A nanobody against a PadR family regulator

The surface this nanobody covers belongs to a PadR family transcriptional regulator from Actinomycetes. It takes in the end of one helix, the loop that follows, a short piece of strand and the face of a second helix. The structures and outcomes described here are all computed, from predicted complexes assessed at their interface, and none is measured.

Target sequence: MEPLGRIGGATVDVLEVLLGSDQPRWGLEIIKLTGRPSGSVYPLLDRLERAGWVTSSWDDDSERRGPRRRMYVLTPDGAREAVKVCAKAAGRAGRRTRSTPATRPEVAR

Starting nanobody sequence: QLQLVESGGGLVQAGGSMRLSCAASRNVEDYVVGWHRQAPGKQRELVAKIILYNPFYADSVKGRFTISRDNTKNTVYLQMNSLKVEDTAVYYCAAGLTTVRWNYWGQGTQVTVSS

The two are predicted to dock like this:
């Protein structure tokens, strides 16, 4: 898995959607859930897939209506790194201290 | 083979608190560990999951439930506060390597919240 270079807010938003999902997500769902434009989200998904953070597959359920849907899921390595990226973005104002029970809840959102 | 054993369920009055434990047969640091629940007549739903040190919660339990892990004991906890009758369900511990596939499941523990 390749490290990402610069990590912007749209990348964090996409990773948070995928981390919080309990199922693979269609690209249009990711656009809707992040509120980011498709012109930002699709290139990000491409870059994430090329770098080994996500994989995609086609959803055969779409044969009942409309074109096939491309579904995205974090790879095992991608999920672990996404947690680190998103935790860093959430704590951007301060230095992360070693966790204690009393100080972790808001970082762990 | 990973084995998961839930404990801590039982009867509690609404507004009360309860802590569930999920004991793993070996280290689960590299696993996503989650709590699911199934109420009578409903589909099983994810309640909370923890990936490394980061928790994620269903909207229905945010602010009331806290998932945590103690890797020295191979144990994951679900602290449930301000319990409501609608929290009544069988609670299952599960583990997987991805955020969307749960490969290992415990047997479940009943939580009953009475008014």
């Amino acid at each position: 898995m390749e490290p990402l270079g610069r990590i912007g807010g749209a990348t964090v938003d996409v990773l948070e959607v995928l981390l919080g999902s309990d199922q693979p997500r269609w690209g249009l769902e990711i656009i809707k859930l992040t509120g980011r434009p498709s012109g930002s989200v699709y290139p990000l998904l491409d870059r994430l897939e090329r770098a080994g953070w996500v994989t995609s597959s086609w959803d055969d359920d779409s044969e009942r209506r409309g074109p096939r849907r491309r579904m995205y899921v974090l790879t095992p390595d991608g999920a672990r790194e996404a947690v680190k990226v998103c935790a860093k973005a959430a704590g951007r104002a301060g230095r992360r201290t070693r966790s204690t029970p009393a100080t972790r809840p808001e970082v762990a959102r | 083979q990973l084995q998961l054993v839930e404990s801590g369920g039982g009867l509690v009055q609404a507004g009360g608190s309860m802590r569930l434990s999920c004991a793993a047969s070996r280290n689960v640091e590299d696993y996503v560990v989650g709590w699911h629940r199934q109420a009578p007549g409903k589909q099983r739903e994810l309640v909370a999951k923890i990936i490394l040190y980061n928790p994620f919660y269903a909207d229905s339990v945010k602010g009331r439930f806290t998932i945590s892990r103690d890797n020295t004991k191979n144990t994951v906890y679900l602290q449930m506060n301000s319990l409501k009758v609608e929290d009544t369900a069988v609670y299952y511990c599960a583990a997987g390597l991805t955020t969307v596939r749960w490969n290992y499941w415990g047997q479940g523990t009943q939580v009953t919240v009475s008014s």

Numbering runs sequentially along each chain, with no antibody scheme applied. In the starting design, the binder's CDR2 lies mainly over the helices. K49 hydrogen bonds to the backbone of target L19 and S21, F56 rests on target L19 and G20, and I51, L52 and N54 gather around target V83. In CDR3, T98 meets target P76, while V100 lies against the target's loop residues D22, Q23 and P24 and its strand residue V73. Each candidate makes a swap in the current lead, the best binder design so far.

Predicted affinity following R101F turns out higher. The arginine in CDR3 has no stable contact, whereas the phenylalanine grazes target P24 and V73. The pose shifts, and binder K49 loses its packing against target G20. An aromatic ring plausibly suits this nonpolar patch better than a charge does, although the contact is light. This candidate becomes the current lead.

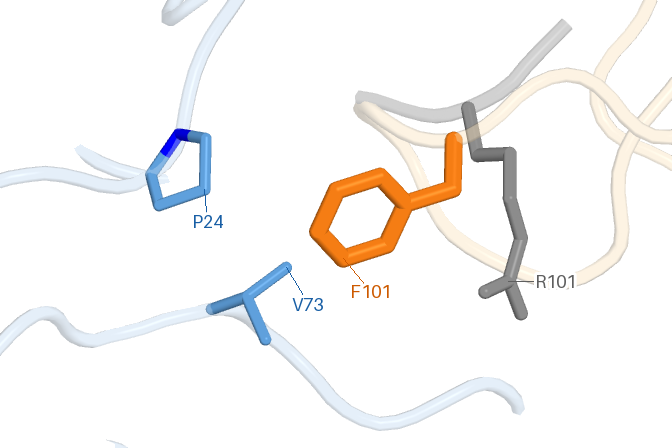
R101F beside target P24 and V73, with the old side chain gray, the new one orange and target residues blue. Throughout, dashed lines are the polar contacts of just the one model drawn; some don't hold up in repeat predictions, and the text doesn't count them.

Modelled on that lead, I51W hurts binding badly. The isoleucine sits against target V83, but with tryptophan the nanobody cannot be placed reliably. The double ring is probably too large for the space beside the helix, and I51 stays.

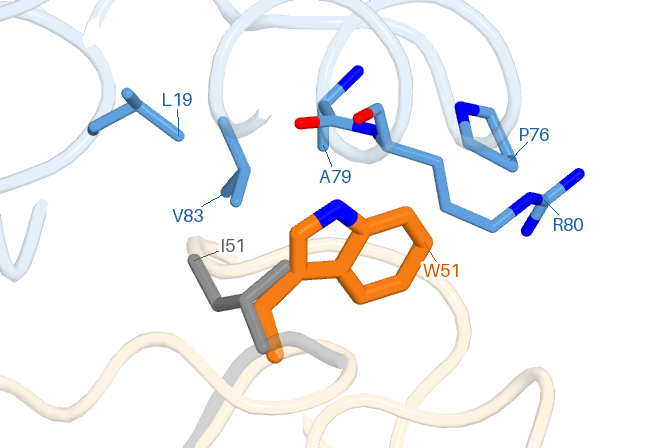
I51W laid onto the earlier design's pose, among target L19, P76, A79, R80 and V83.

What K49R produces is much weaker predicted binding. Lysine donates hydrogen bonds to the backbone of target L19 and S21, where the helix ends, and the arginine variant has no dependable pose. Since the charge is preserved, the shape and reach of the side chain seem to matter. The lysine is retained.

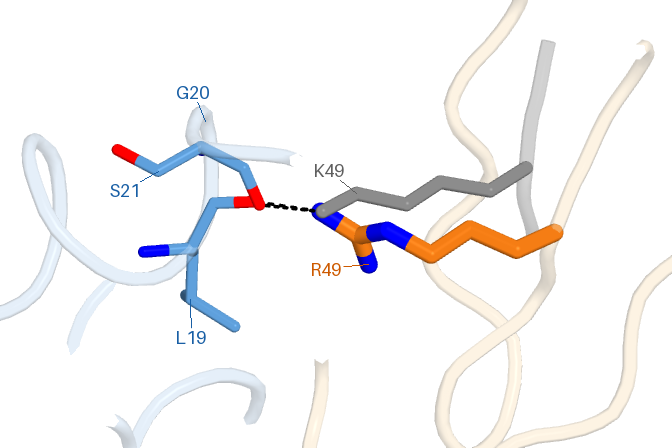
K49R with target L19, G20 and S21.

Computed binding by the N103D variant surpasses that of the current lead. Neither asparagine nor aspartate holds a contact with the target from this CDR3 position, so the contacts do not explain the gain. The swap is carried forward alongside R101F.

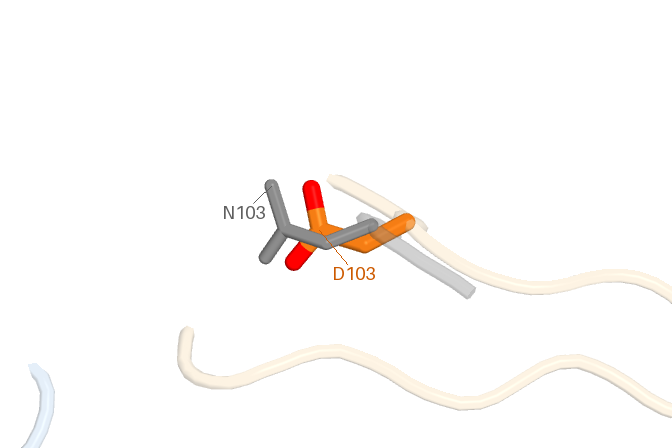
N103D, with no target residue near enough to be drawn.

Relative to the current lead, L52F makes the predicted interaction far weaker. The leucine leans on target R80, and the phenylalanine variant yields no convincing arrangement of the two proteins. A larger, rigid ring may fit poorly against this helix. The swap is dropped.

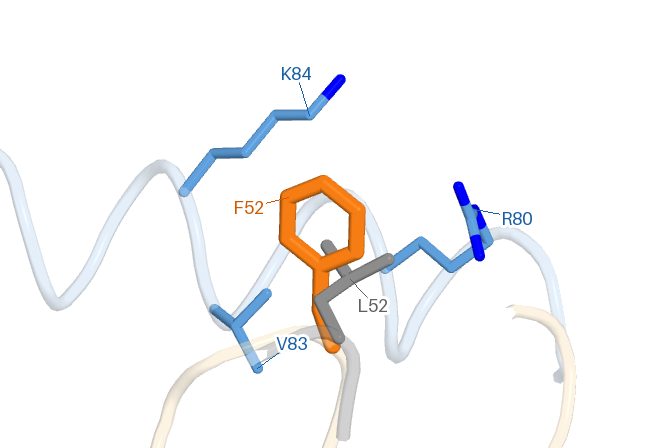
L52F with target R80, V83 and K84.

The computed verdict on T99L is sharply reduced binding. Threonine lightly brushes target L18, L19, S21, L74 and A79, while leucine leaves the binder's placement uncertain. Those surroundings suggest a confined site with little room for a bulkier hydrocarbon group. T99 remains.

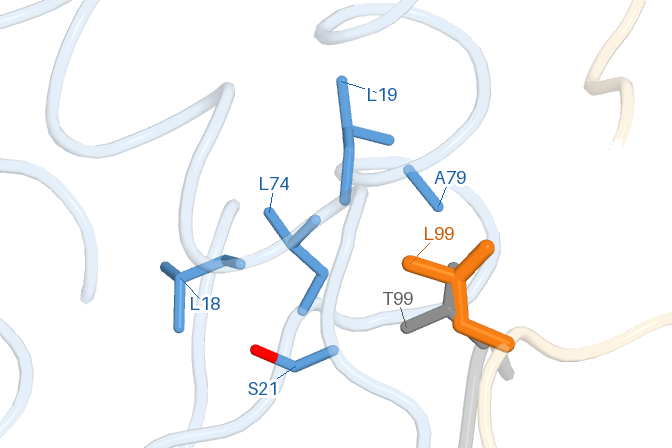
T99L among target L18, L19, S21, L74 and A79.

Affinity following N54R is predicted to be higher. Arginine keeps the asparagine's contact with target V83 and adds a salt bridge to target E16. As the pose shifts, binder I51 gains target A79 and binder Y53 gains V83, while binder L52 loses R80. Arginine appears to suit this mixed site because its long stem can lie against a nonpolar neighbour while its tip reaches a carboxylate. The current lead is now N54R/R101F/N103D.

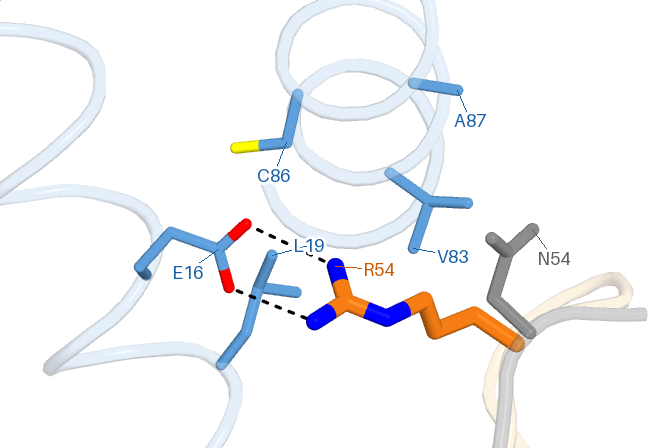
N54R with target E16, L19, V83, C86 and A87.

The next candidate is K49Q, which greatly hurts modelled binding. The lysine's hydrogen bonds to the backbone of target L19 and S21 give way to a glancing contact with L19. In the altered pose, binder R54 meets L19 and binder T99 bonds to the S21 backbone, but F56 comes off target L19 and F101 off target P24. The new contacts apparently cannot make up for what the shorter, neutral side chain gives up, and the lead stands.

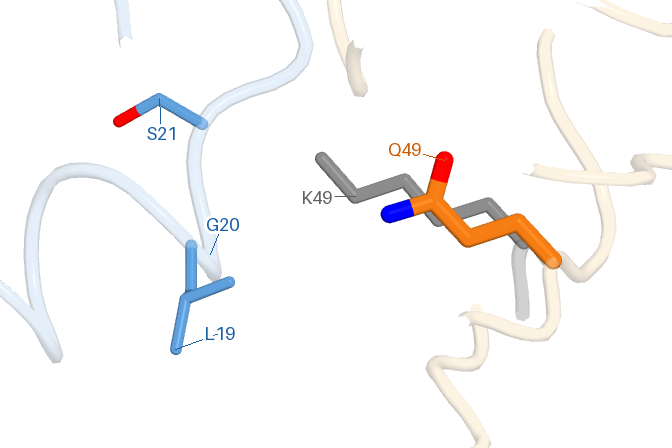
K49Q with target L19, G20 and S21.

What F101I produces in the prediction is weaker binding. In the current lead the phenylalanine rests against target P24, whereas isoleucine finds no lasting contact. Hydrophobicity alone seems insufficient here, and the ring probably supplies the necessary reach. F101 is kept.

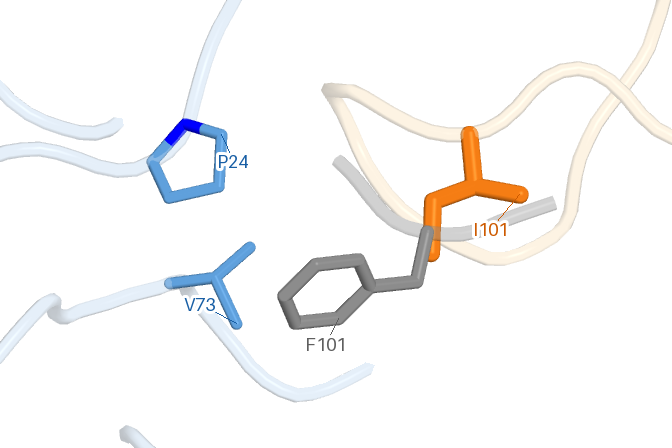
F101I beside target P24 and V73.

Predicted binding by the Y53T variant resembles that of the current lead. Threonine gives up the tyrosine's contacts with target V83 and A87, while binder L52 regains target R80. Either these changes offset each other or the ring contributes little. The lead keeps Y53.

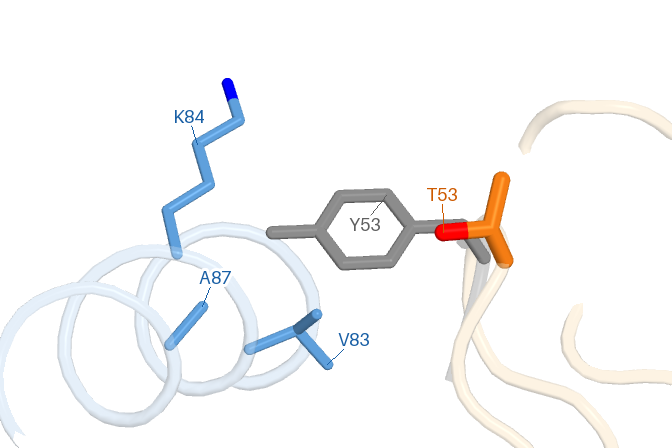
Y53T with target V83, K84 and A87.

Relative to the current lead, T98L makes the modelled interaction neither clearly stronger nor weaker. Threonine by now only skims target L74, while leucine settles against target T75 and P76, and binder T99 closes on L74. The added packing brings no evident benefit, for reasons the contacts do not reveal, and the swap is not adopted.

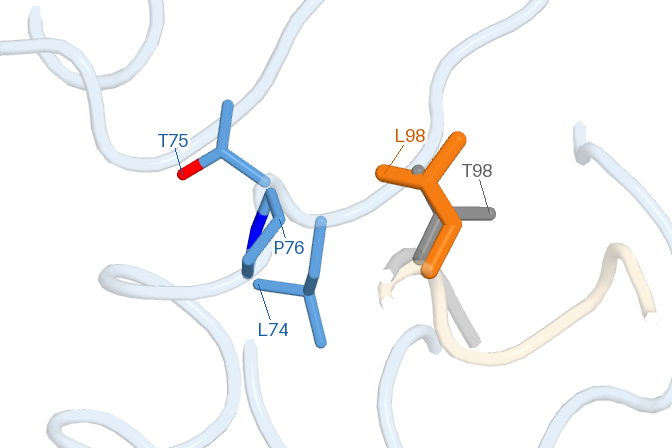
T98L with target L74, T75 and P76.

The verdict on K49H is greatly reduced predicted binding. Histidine keeps the hydrogen bond to the backbone of target L19 but loses the one to S21. The pose moves and binder T99 bonds to the S21 backbone, while V100 loses target D22 and F101 loses target P24. Together with the arginine and glutamine results, this suggests that lysine's compact charged tip is especially well placed to bridge the two backbone groups. K49 again stays.

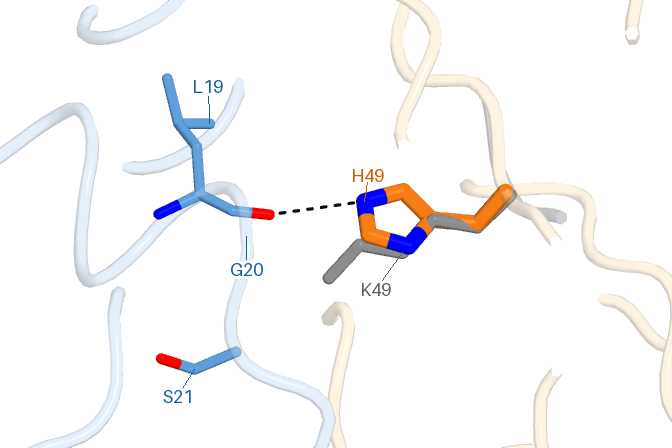
K49H with target L19, G20 and S21.

Computed affinity following I51W, now tried on the lead that includes N54R and N103D, turns out far lower. Isoleucine here contacts both A79 and V83 of the target, and tryptophan once more gives no trustworthy pose. Crowding remains the likely cause, and the swap is set aside.

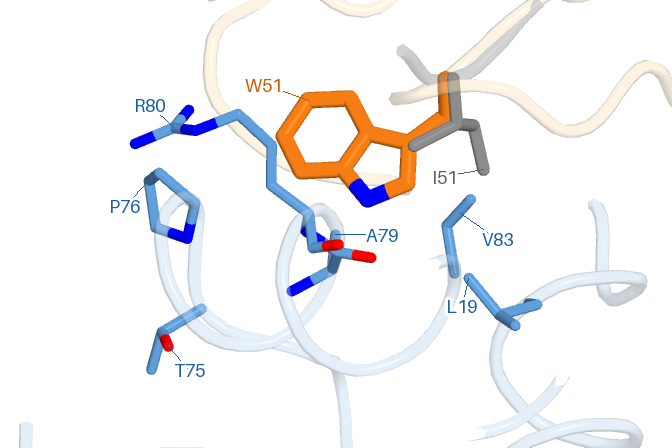
I51W laid onto the earlier design's pose, among target L19, T75, P76, A79, R80 and V83.

Binding is next modelled for R54L, which weakens it. Leucine preserves the contact with target V83 but cannot form the salt bridge to target E16, and the pose shifts. Asparagine, leucine and arginine all touch V83, so the charge pair is the likeliest source of arginine's advantage. R54 is retained.

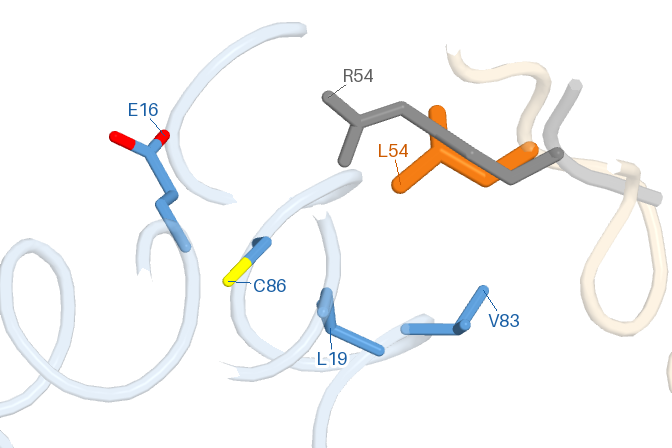
R54L with target E16, L19, V83 and C86.

T99N produces essentially unaltered predicted binding. In place of threonine's faint contacts, asparagine hydrogen bonds to the backbone of target L18 and L19. These bonds may only repay the cost of stripping water from the amide. Given the leucine result, the site seems to tolerate modest polar groups better than nonpolar bulk. The lead keeps T99.

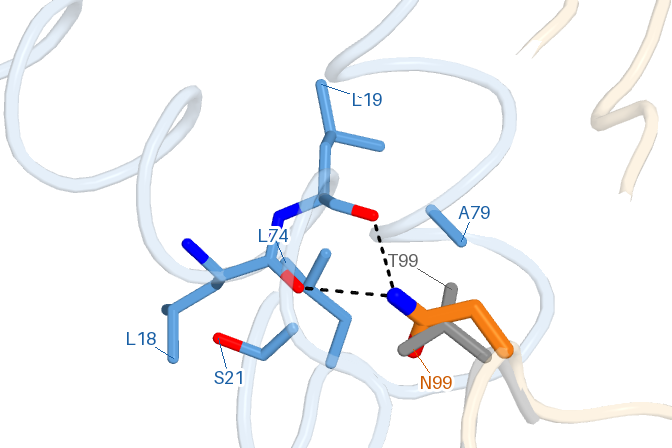
T99N among target L18, L19, S21, L74 and A79.

Expected binding by the V100N variant trails that of the current lead. Asparagine keeps valine's contacts with target Q23, P24 and V73 and adds a hydrogen bond to the Q23 backbone. However, it loses target D22, and binder F101 parts from P24. The proline and valine of this target patch appear to prefer a nonpolar partner, and V100 stays.

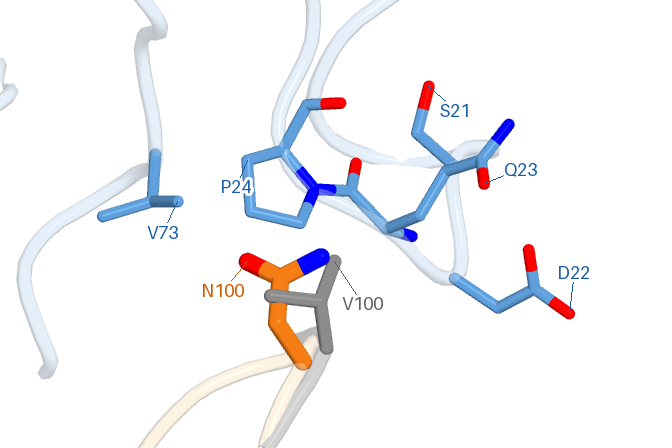
V100N with target S21, D22, Q23, P24 and V73.

The best design overall is N54R/R101F/N103D. It is predicted to bind far better than the start, and its interface is modelled with confidence.

Final nanobody sequence: QLQLVESGGGLVQAGGSMRLSCAASRNVEDYVVGWHRQAPGKQRELVAKIILYRPFYADSVKGRFTISRDNTKNTVYLQMNSLKVEDTAVYYCAAGLTTVFWDYWGQGTQVTVSS

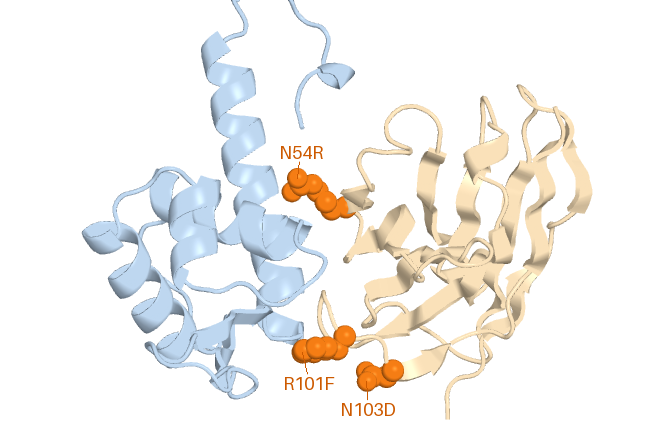
The whole final complex, with the target pale blue, the binder pale orange and the side chains that differ from the start as orange spheres.

Against this target, the predictions favor well-matched polar contacts flanked by closely fitted nonpolar ones. In the binder's CDR2, that means lysine at 49 for the backbone of target L19 and S21, arginine at 54 for target E16, and medium aliphatic side chains at 51 and 52 around target V83. In CDR3, they favor valine at 100 and phenylalanine at 101 over target P24, a small polar residue at 99, and aspartate at 103, whose benefit is unexplained. Binder D30, F56 and L97 also contact the target but are untested, while positions 53 and 98 each tolerate the one swap tried.

The predictions argue against replacing K49, even with another positive residue, and against aromatic bulk at 51 or 52. They also disfavor leucine at 54 or 99, asparagine at 100 and isoleucine at 101. An extra contact or hydrogen bond does not by itself promise tighter predicted binding on this surface.